Interviewer: The target is a CofH/MqnC-like C-terminal domain-containing protein from Streptomyces, and the binder is a 90-residue minibinder.

Target sequence: MDAADIERKVRSGERLSREDGIALYGCDDLAWLGGLAHEVRTRHSGDVAYFAARCPQDVTDLQEAVALAPRWAADGVTELRLGAGTEVDGSTLAEGVRVLRAALPEGLALTAYALRYGGAGAPVDPVALVEQLLRLRELQDETGGFHVAVPLLQDGPQGATGAEVLKAFAVARLLLDNVPHLAADWALHTEQTAQLALQHGADELTGRVVGDDVGDAVVEVVDDGSAAEQDAGALTREDLLAAIRDAGFRPVERDAHHGAVRSHEGPDPQRRESPQPMRV

Starting design: MSVEEIEEKLEEMLEKLKELEEDGDPDFERLGAIFKIIKRWFEKKLSKYFDDPSDENFIGFVVDPFVILYVYLMNIMDRRRRRREDEDDR

Structure prediction before any mutation:
């Protein structure tokens, strides 16, 4: 791998090739790789990291999604997430995405793309990972409209090592030059690894947020306390704010189009304003 | 690895971070953020361990983050060594 050539491409905005992506994943210098991904992340989001109050609704069948979209919208869903395994007979995926978007009711948008990686007790396959990333890059070139990519670790936290996960996020940030945001799911990666991904190219944390009043199915509490089990893997807004700040970023709760929804103001009790001379 | 051994490793890594900060190394700010995440998760896990010392998952949960931090330190030190060698070849 010619690291100087890759650095030149990234810093000039030249698109990375399939071969560049495979070589990047095979790189043993995680600090260099993470640093390069962090440069690109900073161009997209500055010192911000995002979260949303509601999980997107997953889509695996485009025709079924058209039929269900009015119900999802009535339930308060605002975002759909397309899965990488979605197939479209007789047409391209880009055509299917355009048809779905034209059929969506007001307030519901297809904004997210999920790809699965890892799992089965084997090392992450860099060829398979890069091919999925390039599929999304091509789809986004053809359609636009995807705001966030969501790598989903197969088989949960045991599906890959932490280093494999962080390399996957860094390579994703570098290859997906046309998708502005990259989200780490805290349940599938663990909270710790998702936080670390914010320093390796991710600019969003995603998952279930406790106390979301809008559109989420609320499972009735049964006698054995199953409501507590339904909140397994959920984080409070306070947890998310702390996690993002500890990772070195400014938290922003965002809407479906990555607009800020709520200001998380509050005095920083440890922050001191530097004395400034009064204007005279 | 015992709790004491983990604490010793964290202190060693903190000293390395201080050296990088004093040297003005551009990787320091990111490495500091990574260390803070790892340290905070270790402290949280340690609190649970003192409440229930039989938690056999404690070490396994914390070891992977240490490996990440160690790899980072080694990557930075290797890069600094190569940089010096290139200068000496002139």
């Amino acid at each position: 791998m010619d690291a100087a050539d890759i650095e030149r491409k990234v810093r000039s905005g030249e698109r990375l090739s399939r071969e560049d992506g495979i070589a990047l994943y095979g790189c043993d210098d995680l600090a260099w790789l993470g640093g390069l991904a962090h440069e690109v992340r900073t161009r997209h989001s500055g010192d911000v990291a995002y979260f949303a109050a509601r999980c997107p609704q997953d889509v695996t069948d485009l025709q079924e999604a058209v039929a269900l979209a009015p119900r999802w919208a009535a339930d308060g869903v605002t975002e759909l997430r397309l899965g990488a395994g979605t197939e479209v007979d007789g047409s391209t995926l880009a055509e299917g995405v355009r048809v779905l978007r034209a059929a969506l009711p007001e307030g519901l948008a297809l904004t997210a793309y999920a790809l699965r990686y890892g799992g089965a007790g084997a090392p992450v396959d860099p060829v398979a990972l890069v091919e999925q990333l390039l599929r999304l890059r091509e789809l986004q070139d053809e359609t636009g409209g995807f705001h966030v990519a969501v790598p989903l670790l197969q088989d949960g936290p045991q599906g890959a090592t932490g280093a494999e996960v962080l390399k996957a996020f860094a390579v994703a940030r570098l290859l997906l030059d046309n998708v502005p945001h990259l989200a780490a799911d805290w349940a599938l990666h663990t909270e710790q690894t998702a936080q670390l991904a914010l320093q390796h190219g991710a600019d969003e944390l995603t998952g279930r947020v406790v106390g979301d009043d809008v559109g989420d199915a609320v499972v009735e509490v049964v006698d054995d306390g199953s409501a507590a089990e339904q909140d397994a893997g959920a984080l409070t807004r306070e947890d998310l704010l702390a996690a993002i700040r500890d990772a070195g970023f400014r938290p922003v709760e965002r809407d479906a189009h990555h607009g800020a929804v709520r200001s998380h103001e509050g005095p920083d009790p440890q922050r001191r304003e530097s004395p400034q001379p009064m204007r005279v | 690895m015992s709790v004491e051994e983990i604490e010793e490793k964290l202190e060693e890594m903190l000293e390395k971070l201080k050296e990088l900060e004093e040297d003005g190394d551009p990787d320091f700010e990111r490495l500091g953020a990574i260390f803070k995440i790892i340290k905070r998760w270790f402290e949280k896990k340690l609190s649970k361990y003192f409440d229930d010392p039989s938690d056999e998952n404690f070490i396994g949960f914390v070891v992977d983050p240490f490996v990440i931090l160690y790899v980072y330190l080694m990557n930075i030190m290797d890069r600094r060594r190569r940089r010096r060698e290139d200068e000496d070849d002139r």

How does this design sit?

Designer: Its second and third helices lie against a mostly helical patch of the target. The binder's Ile34 and Ile37 cover the target's Leu196, while Arg30, Trp41 and Tyr72 hydrogen-bond to the target's Gln199, Gln195 and His200, respectively. At the edges, the binder's Lys36 and Arg40 form salt bridges with the target's Asp246, and Arg79 and Arg82 with its Asp29. All structures and outcomes here are computed, and none is measured.

Interviewer: What happens with I34L and I37Y together?

Designer: The pair is predicted to impair binding severely. The binder's Ile34 packs against the target's Leu196 and Gln199, and Ile37 against its Gln195, Leu196 and Ala247. The variant has no reliable placement, so its contacts can't be read. Tyrosine may be too bulky here, but either mutation could be responsible.

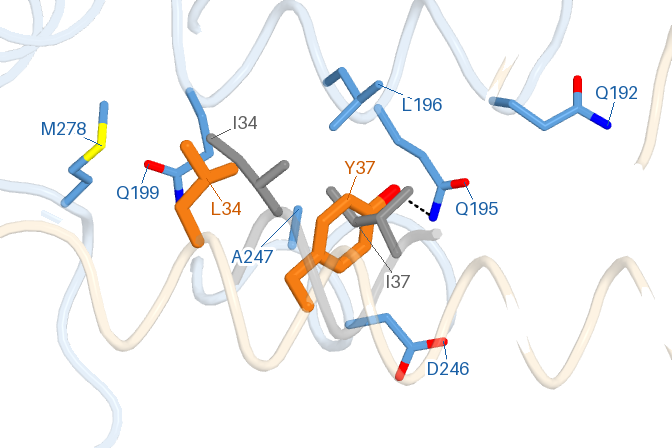
I37Y and I34L near the target's Gln195, Leu196, Gln199 and Ala247, with old side chains gray, new ones orange and target residues blue. In every panel, a dashed line is a polar contact in that particular model; the text counts only contacts that most of the models share.

Interviewer: And E7L with R79L?

Designer: That variant is less likely to bind, by the model. Binder position 7 has no stable contact either way, but Leu79 cannot keep arginine's salt bridge to the target's Asp29. The binder shifts, and its Asp64 loses a hydrogen bond to the backbone of the target's Gly162. The missing charge pair is the likelier cause.

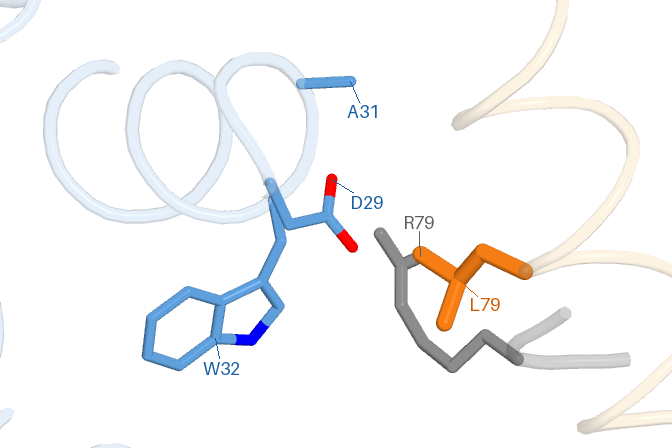
R79L beside the target's Asp29, Ala31 and Trp32.

Interviewer: How about R30K?

Designer: It is predicted to impair binding. The binder's Arg30 rests on the target's His38 and hydrogen-bonds to both the side chain and backbone of Gln199. Lysine only grazes the target's Gly35, so positive charge alone seems insufficient.

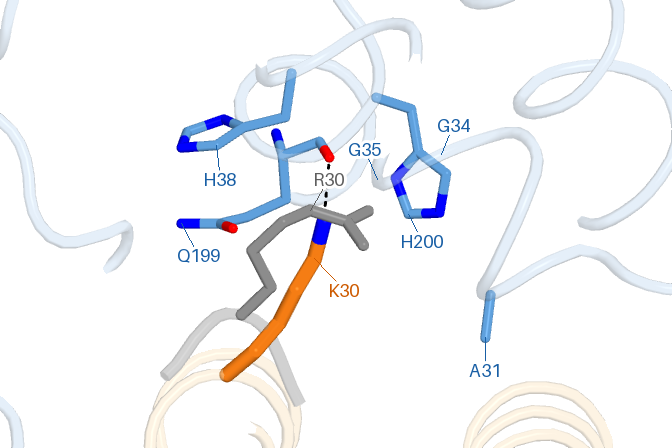
R30K with the target's Gly35, His38 and Gln199.

Interviewer: What do I34H and K36E do?

Designer: Together they make the design less likely to bind, by the model. The binder's His34 keeps isoleucine's contacts and adds the target's His200, but Glu36 replaces a salt bridge with a negative charge beside the target's Asp246. Elsewhere, the binder's Lys44 pairs with the target's Glu191, while the Asp64 hydrogen bond disappears. Charge repulsion is plausible, though the histidine may also contribute.

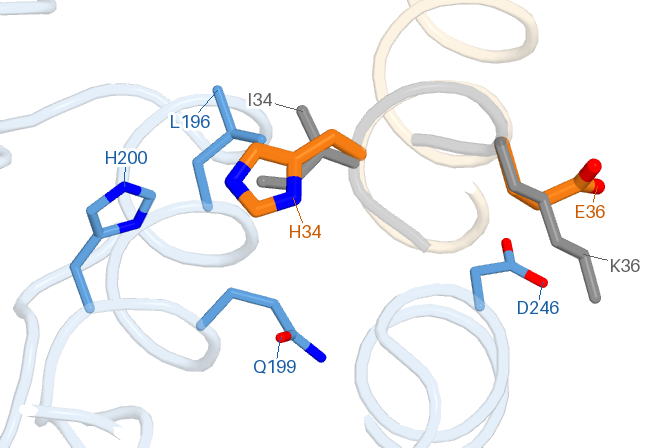
I34H and K36E near the target's Leu196, Gln199, His200 and Asp246.

Interviewer: What about R30W?

Designer: This mutation is predicted to improve binding, and it becomes the running best. The binder's Trp30 keeps the contact with the target's His38 and the hydrogen bond to the Gln199 backbone, and spreads over Ala31, Gly34, Gly35 and His200. Glycines leave a helix surface open, which probably suits a broad, flat ring. That seems to outweigh losing hydrogen bonds to the target's Gln199 side chain and Gly162 backbone.

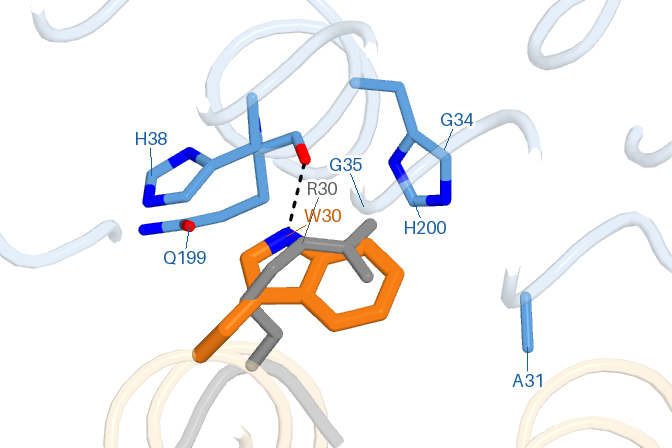
R30W with the target's Ala31, Gly34, Gly35, His38, Gln199 and His200.

Interviewer: With Trp30 in the binder, what does E29R do?

Designer: Predicted binding is essentially unchanged. Neither glutamate nor arginine holds a contact with the target, which may be why the charge reversal matters so little. The running best keeps Glu29.

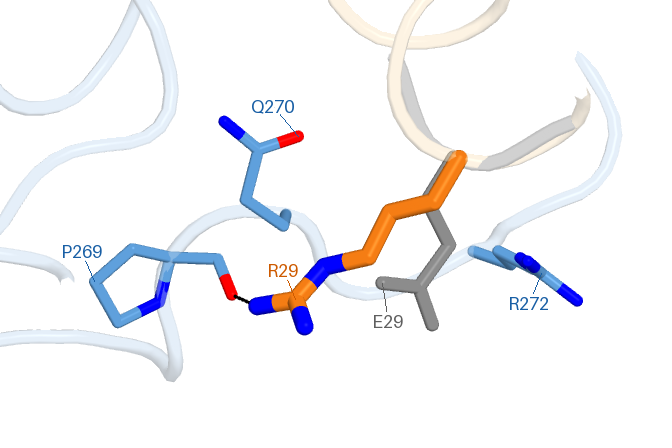
E29R with the target's Pro269, Gln270 and Arg272.

Interviewer: And I34S with F35L?

Designer: By the model, this variant is far less likely to bind. In the running best, the binder's Ile34 sits against the target's Gln199 and His200. Serine only brushes these and Leu196, and the binder moves. Binder position 35 has no lasting contact either way. A small polar residue probably underfills the space at 34, though F35L might disturb the binder's own packing.

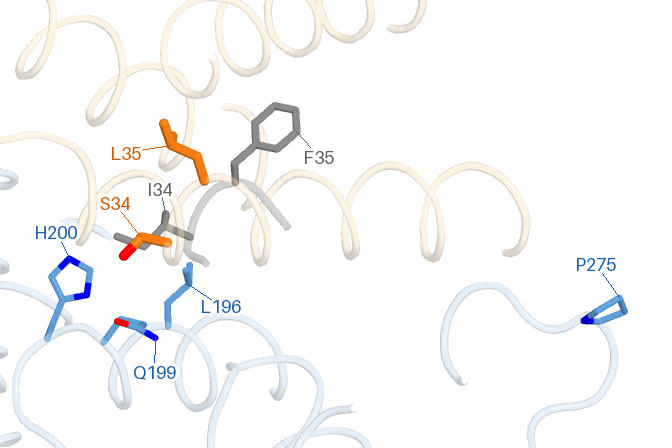
I34S and F35L near the target's Leu196, Gln199, His200 and Pro275.

Interviewer: How does W30Y with F35W fare?

Designer: It is predicted to impair binding greatly. The binder's Tyr30 retains the target's Gly34, Gly35 and His38 and the backbone hydrogen bond, but gives up packing against Ala31, Gln199 and His200. Trp35, like the phenylalanine before it, makes no consistent contact. The binder repositions, and its Ala33, Ile34 and Trp41 each lose packing. The smaller ring at 30 may cover too little, but the extra bulk at 35 could also matter.

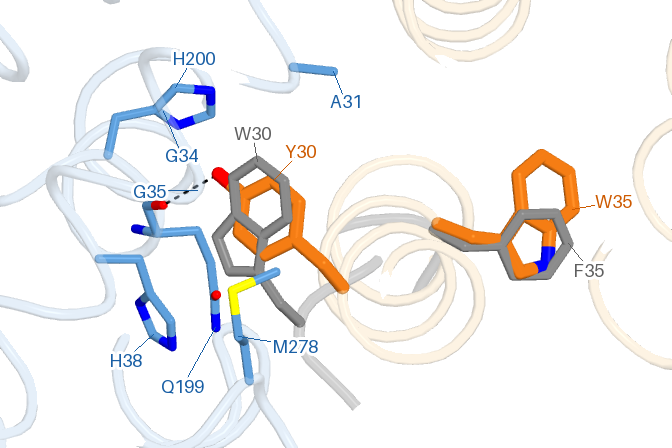
W30Y and F35W with the target's Gly34, Gly35, His38, Gln199 and Met278.

Interviewer: What about W30T alone?

Designer: The design becomes much less likely to bind, by the model. Threonine just reaches the target's Gln199, losing tryptophan's broad coverage and hydrogen bond. The pose changes, and the binder's Ile34 and Pro65 lose contacts too. This suggests that a large side chain at 30 helps seat its neighbors.

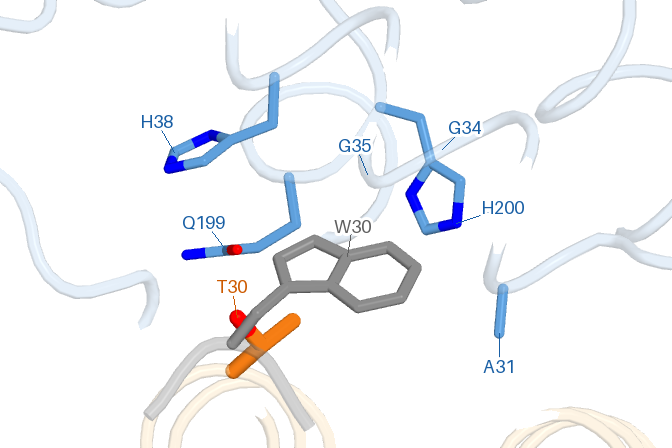
W30T with the target's Ala31, Gly34, Gly35, His38 and Gln199.

Interviewer: What does N75K do?

Designer: It leaves predicted binding about where it is. The binder's Asn75 touches and hydrogen-bonds to the target's Asp29. Lysine keeps the touch but forms no salt bridge, so a nearby opposite charge apparently guarantees nothing. Asn75 stays.

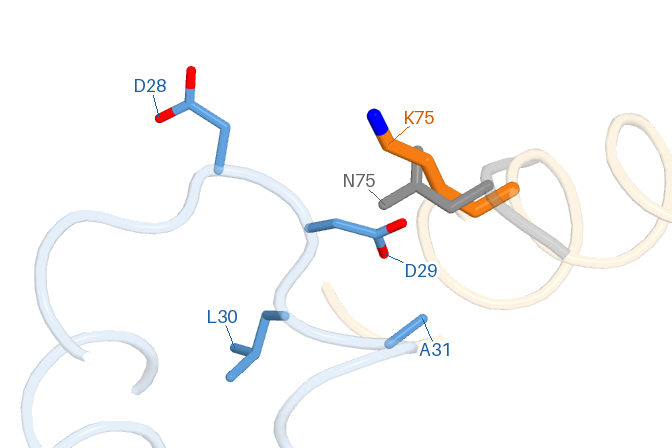
N75K beside the target's Asp28, Asp29, Leu30 and Ala31.

Interviewer: And K36L with F66L?

Designer: This variant is more likely to bind, by the model, and both mutations join R30W in the running best. The binder's Lys36 has no stable target contact in the Trp30 design, so there is no salt bridge left to sacrifice. Leu36 just brushes the target's Pro275, and position 66 holds no contact before or after. The binder's Asn75 and Ile76 even lose some packing. The contacts don't explain the gain, and neither mutation can be credited alone.

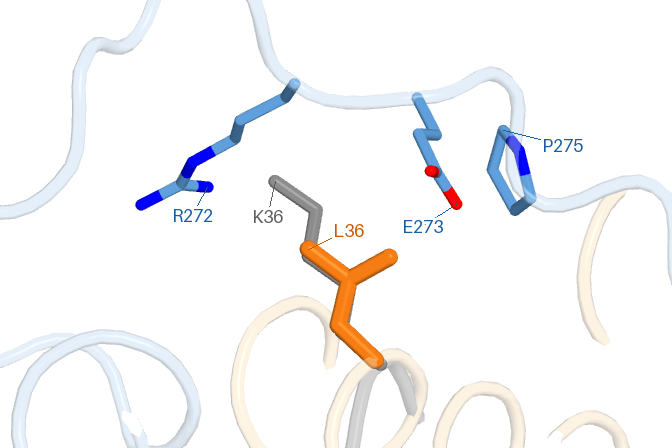
K36L near the target's Arg272, Glu273 and Pro275.

Interviewer: From there, what about E15R with F35Y?

Designer: The model predicts no real change in binding, and neither is kept. Binder position 15 stays out of contact. Phe35 now rests on the target's Pro275, and tyrosine gives that up, while the binder's Ile76 regains the target's Ala31. The proline contact may therefore be dispensable.

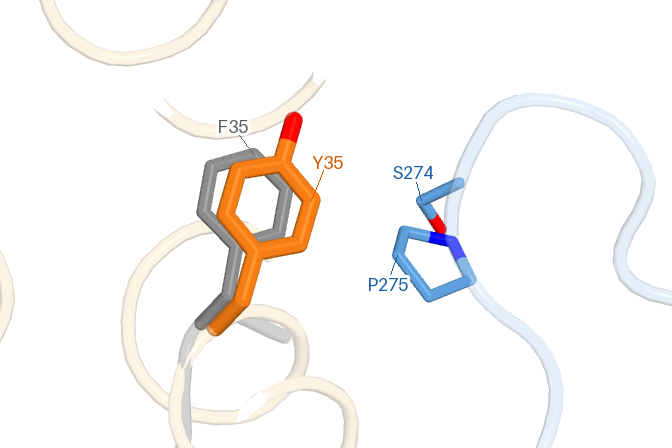
F35Y beside the target's Ser274 and Pro275.

Interviewer: How do W41F and F42V fare?

Designer: They are predicted to impair binding. The binder's Trp41 lies against the target's Glu191 and Gln192 and hydrogen-bonds to Gln195. Phenylalanine, lacking the ring NH, keeps only Gln192. Val42 drops a faint contact with the target's Met278. The binder's Ile38 gains the target's Leu196, but Phe61 leaves its Gln192. I suspect the loss of tryptophan, although the mutations aren't separated.

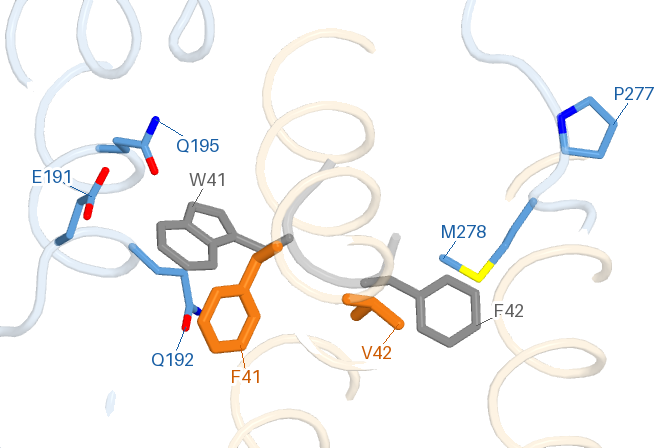
W41F and F42V near the target's Glu191, Gln192, Gln195 and Met278.

Interviewer: What happens with D27F?

Designer: A large drop in the likelihood of binding follows, by the model. The binder's Asp27 has no steady partner on the target, whereas phenylalanine packs against the target's Ala31. The binder shifts, gaining a hydrogen bond from Trp30 to the target's Gln199 and packing between Ile38 and the target's Leu196. However, its Ile68 leaves the target's Ala163 and Leu166. The new contacts may come at the expense of the third helix's fit.

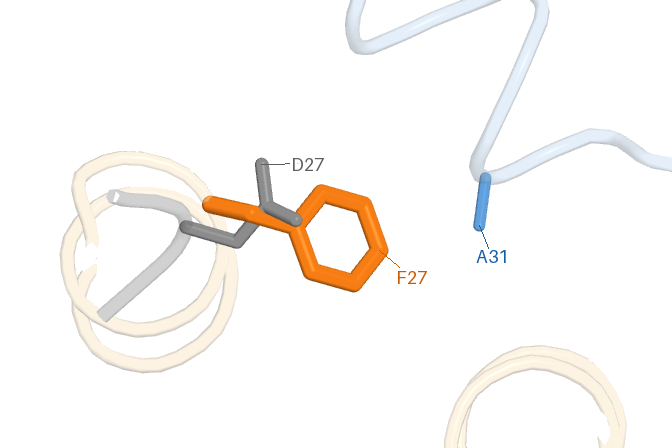
D27F beside the target's Ala31.

Interviewer: And E7L by itself?

Designer: Predicted binding holds about level, so Glu7 stays. In the running best it touches the target's Met278, and leucine touches Val280 instead. This points toward R79L as the cause of the earlier pair's decline, although the surrounding design differs.

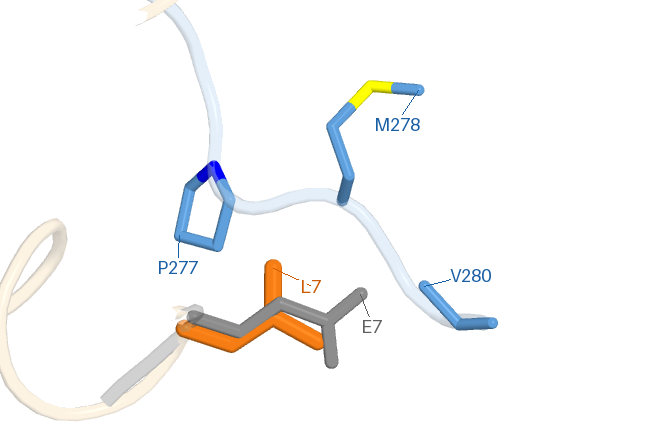
E7L with the target's Pro277, Met278 and Val280.

Interviewer: What about D27F combined with W41F?

Designer: The combination is predicted to impair binding sharply. The binder's Phe27 again meets the target's Ala31, and Phe41 again loses its Glu191 and Gln195 contacts. The binder shifts, with Ile68 leaving the target's Leu166 and Phe61 leaving its Gln192. D27F alone already causes a large decline, so this says little about W41F itself.

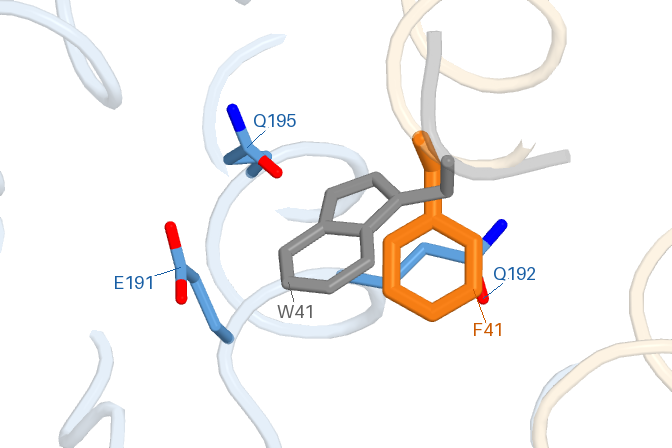
W41F with the target's Glu191, Gln192 and Gln195.

Interviewer: And I37V?

Designer: It is less likely to bind, by the model. Valine touches the same target residues as isoleucine, Gln195, Leu196 and Ala247, and the binder's Pro65 and Asn75 even gain packing. The contacts don't account for the decline, but valine, a carbon smaller, may fill the space less snugly.

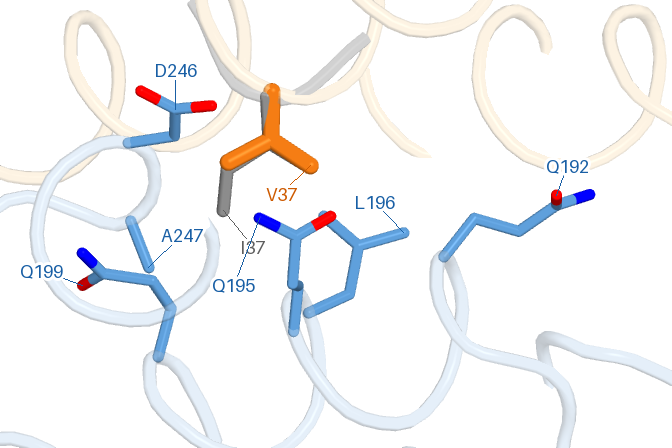
I37V with the target's Gln195, Leu196 and Ala247.

Interviewer: Which design comes out best overall?

Designer: The one carrying R30W, K36L and F66L. By the model, it is far more likely to bind than the starting design, and its interface is predicted with confidence.

Final design: MSVEEIEEKLEEMLEKLKELEEDGDPDFEWLGAIFLIIKRWFEKKLSKYFDDPSDENFIGFVVDPLVILYVYLMNIMDRRRRRREDEDDR

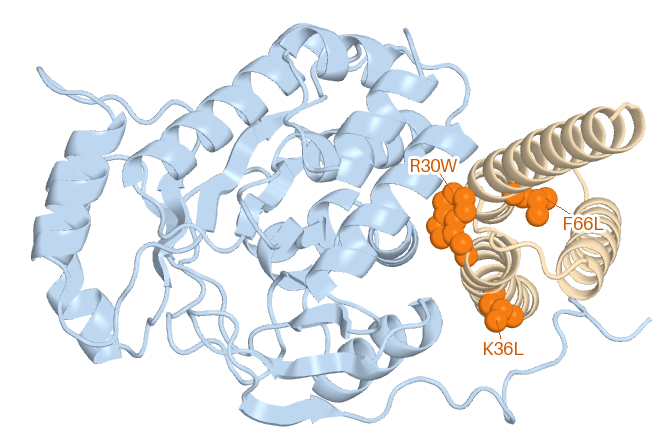
The final complex, with the target pale blue, the binder pale orange and the side chains changed by R30W, K36L and F66L as orange spheres.

Interviewer: What does this target want from a binder?

Designer: The predictions favor a broad aromatic residue at binder position 30, with tryptophan covering the target's Gly34, Gly35 and His38 and hydrogen-bonding to the Gln199 backbone. They favor isoleucine at 37 against the target's Leu196. They also support keeping the binder's Ile34 against the target's Gln199, Trp41 bonded to its Gln195 and Arg79 paired with its Asp29, though that evidence comes from paired mutations. Leucines at 36 and 66 are favored together, for unclear reasons.

The modelled interface also rests on binder residues that no variant changes: Arg40 pairs with the target's Asp246, Ile68 packs on its Ala163 and Leu166, and Tyr72 hydrogen-bonds to its His200.

The predictions argue against lysine or threonine at binder position 30, valine at 37 and phenylalanine at 27, and less certainly against serine at 34, tyrosine at 37 or a negative charge beside the target's Asp246. An added contact is no sure gain, especially when it moves the binder away from contacts it already has.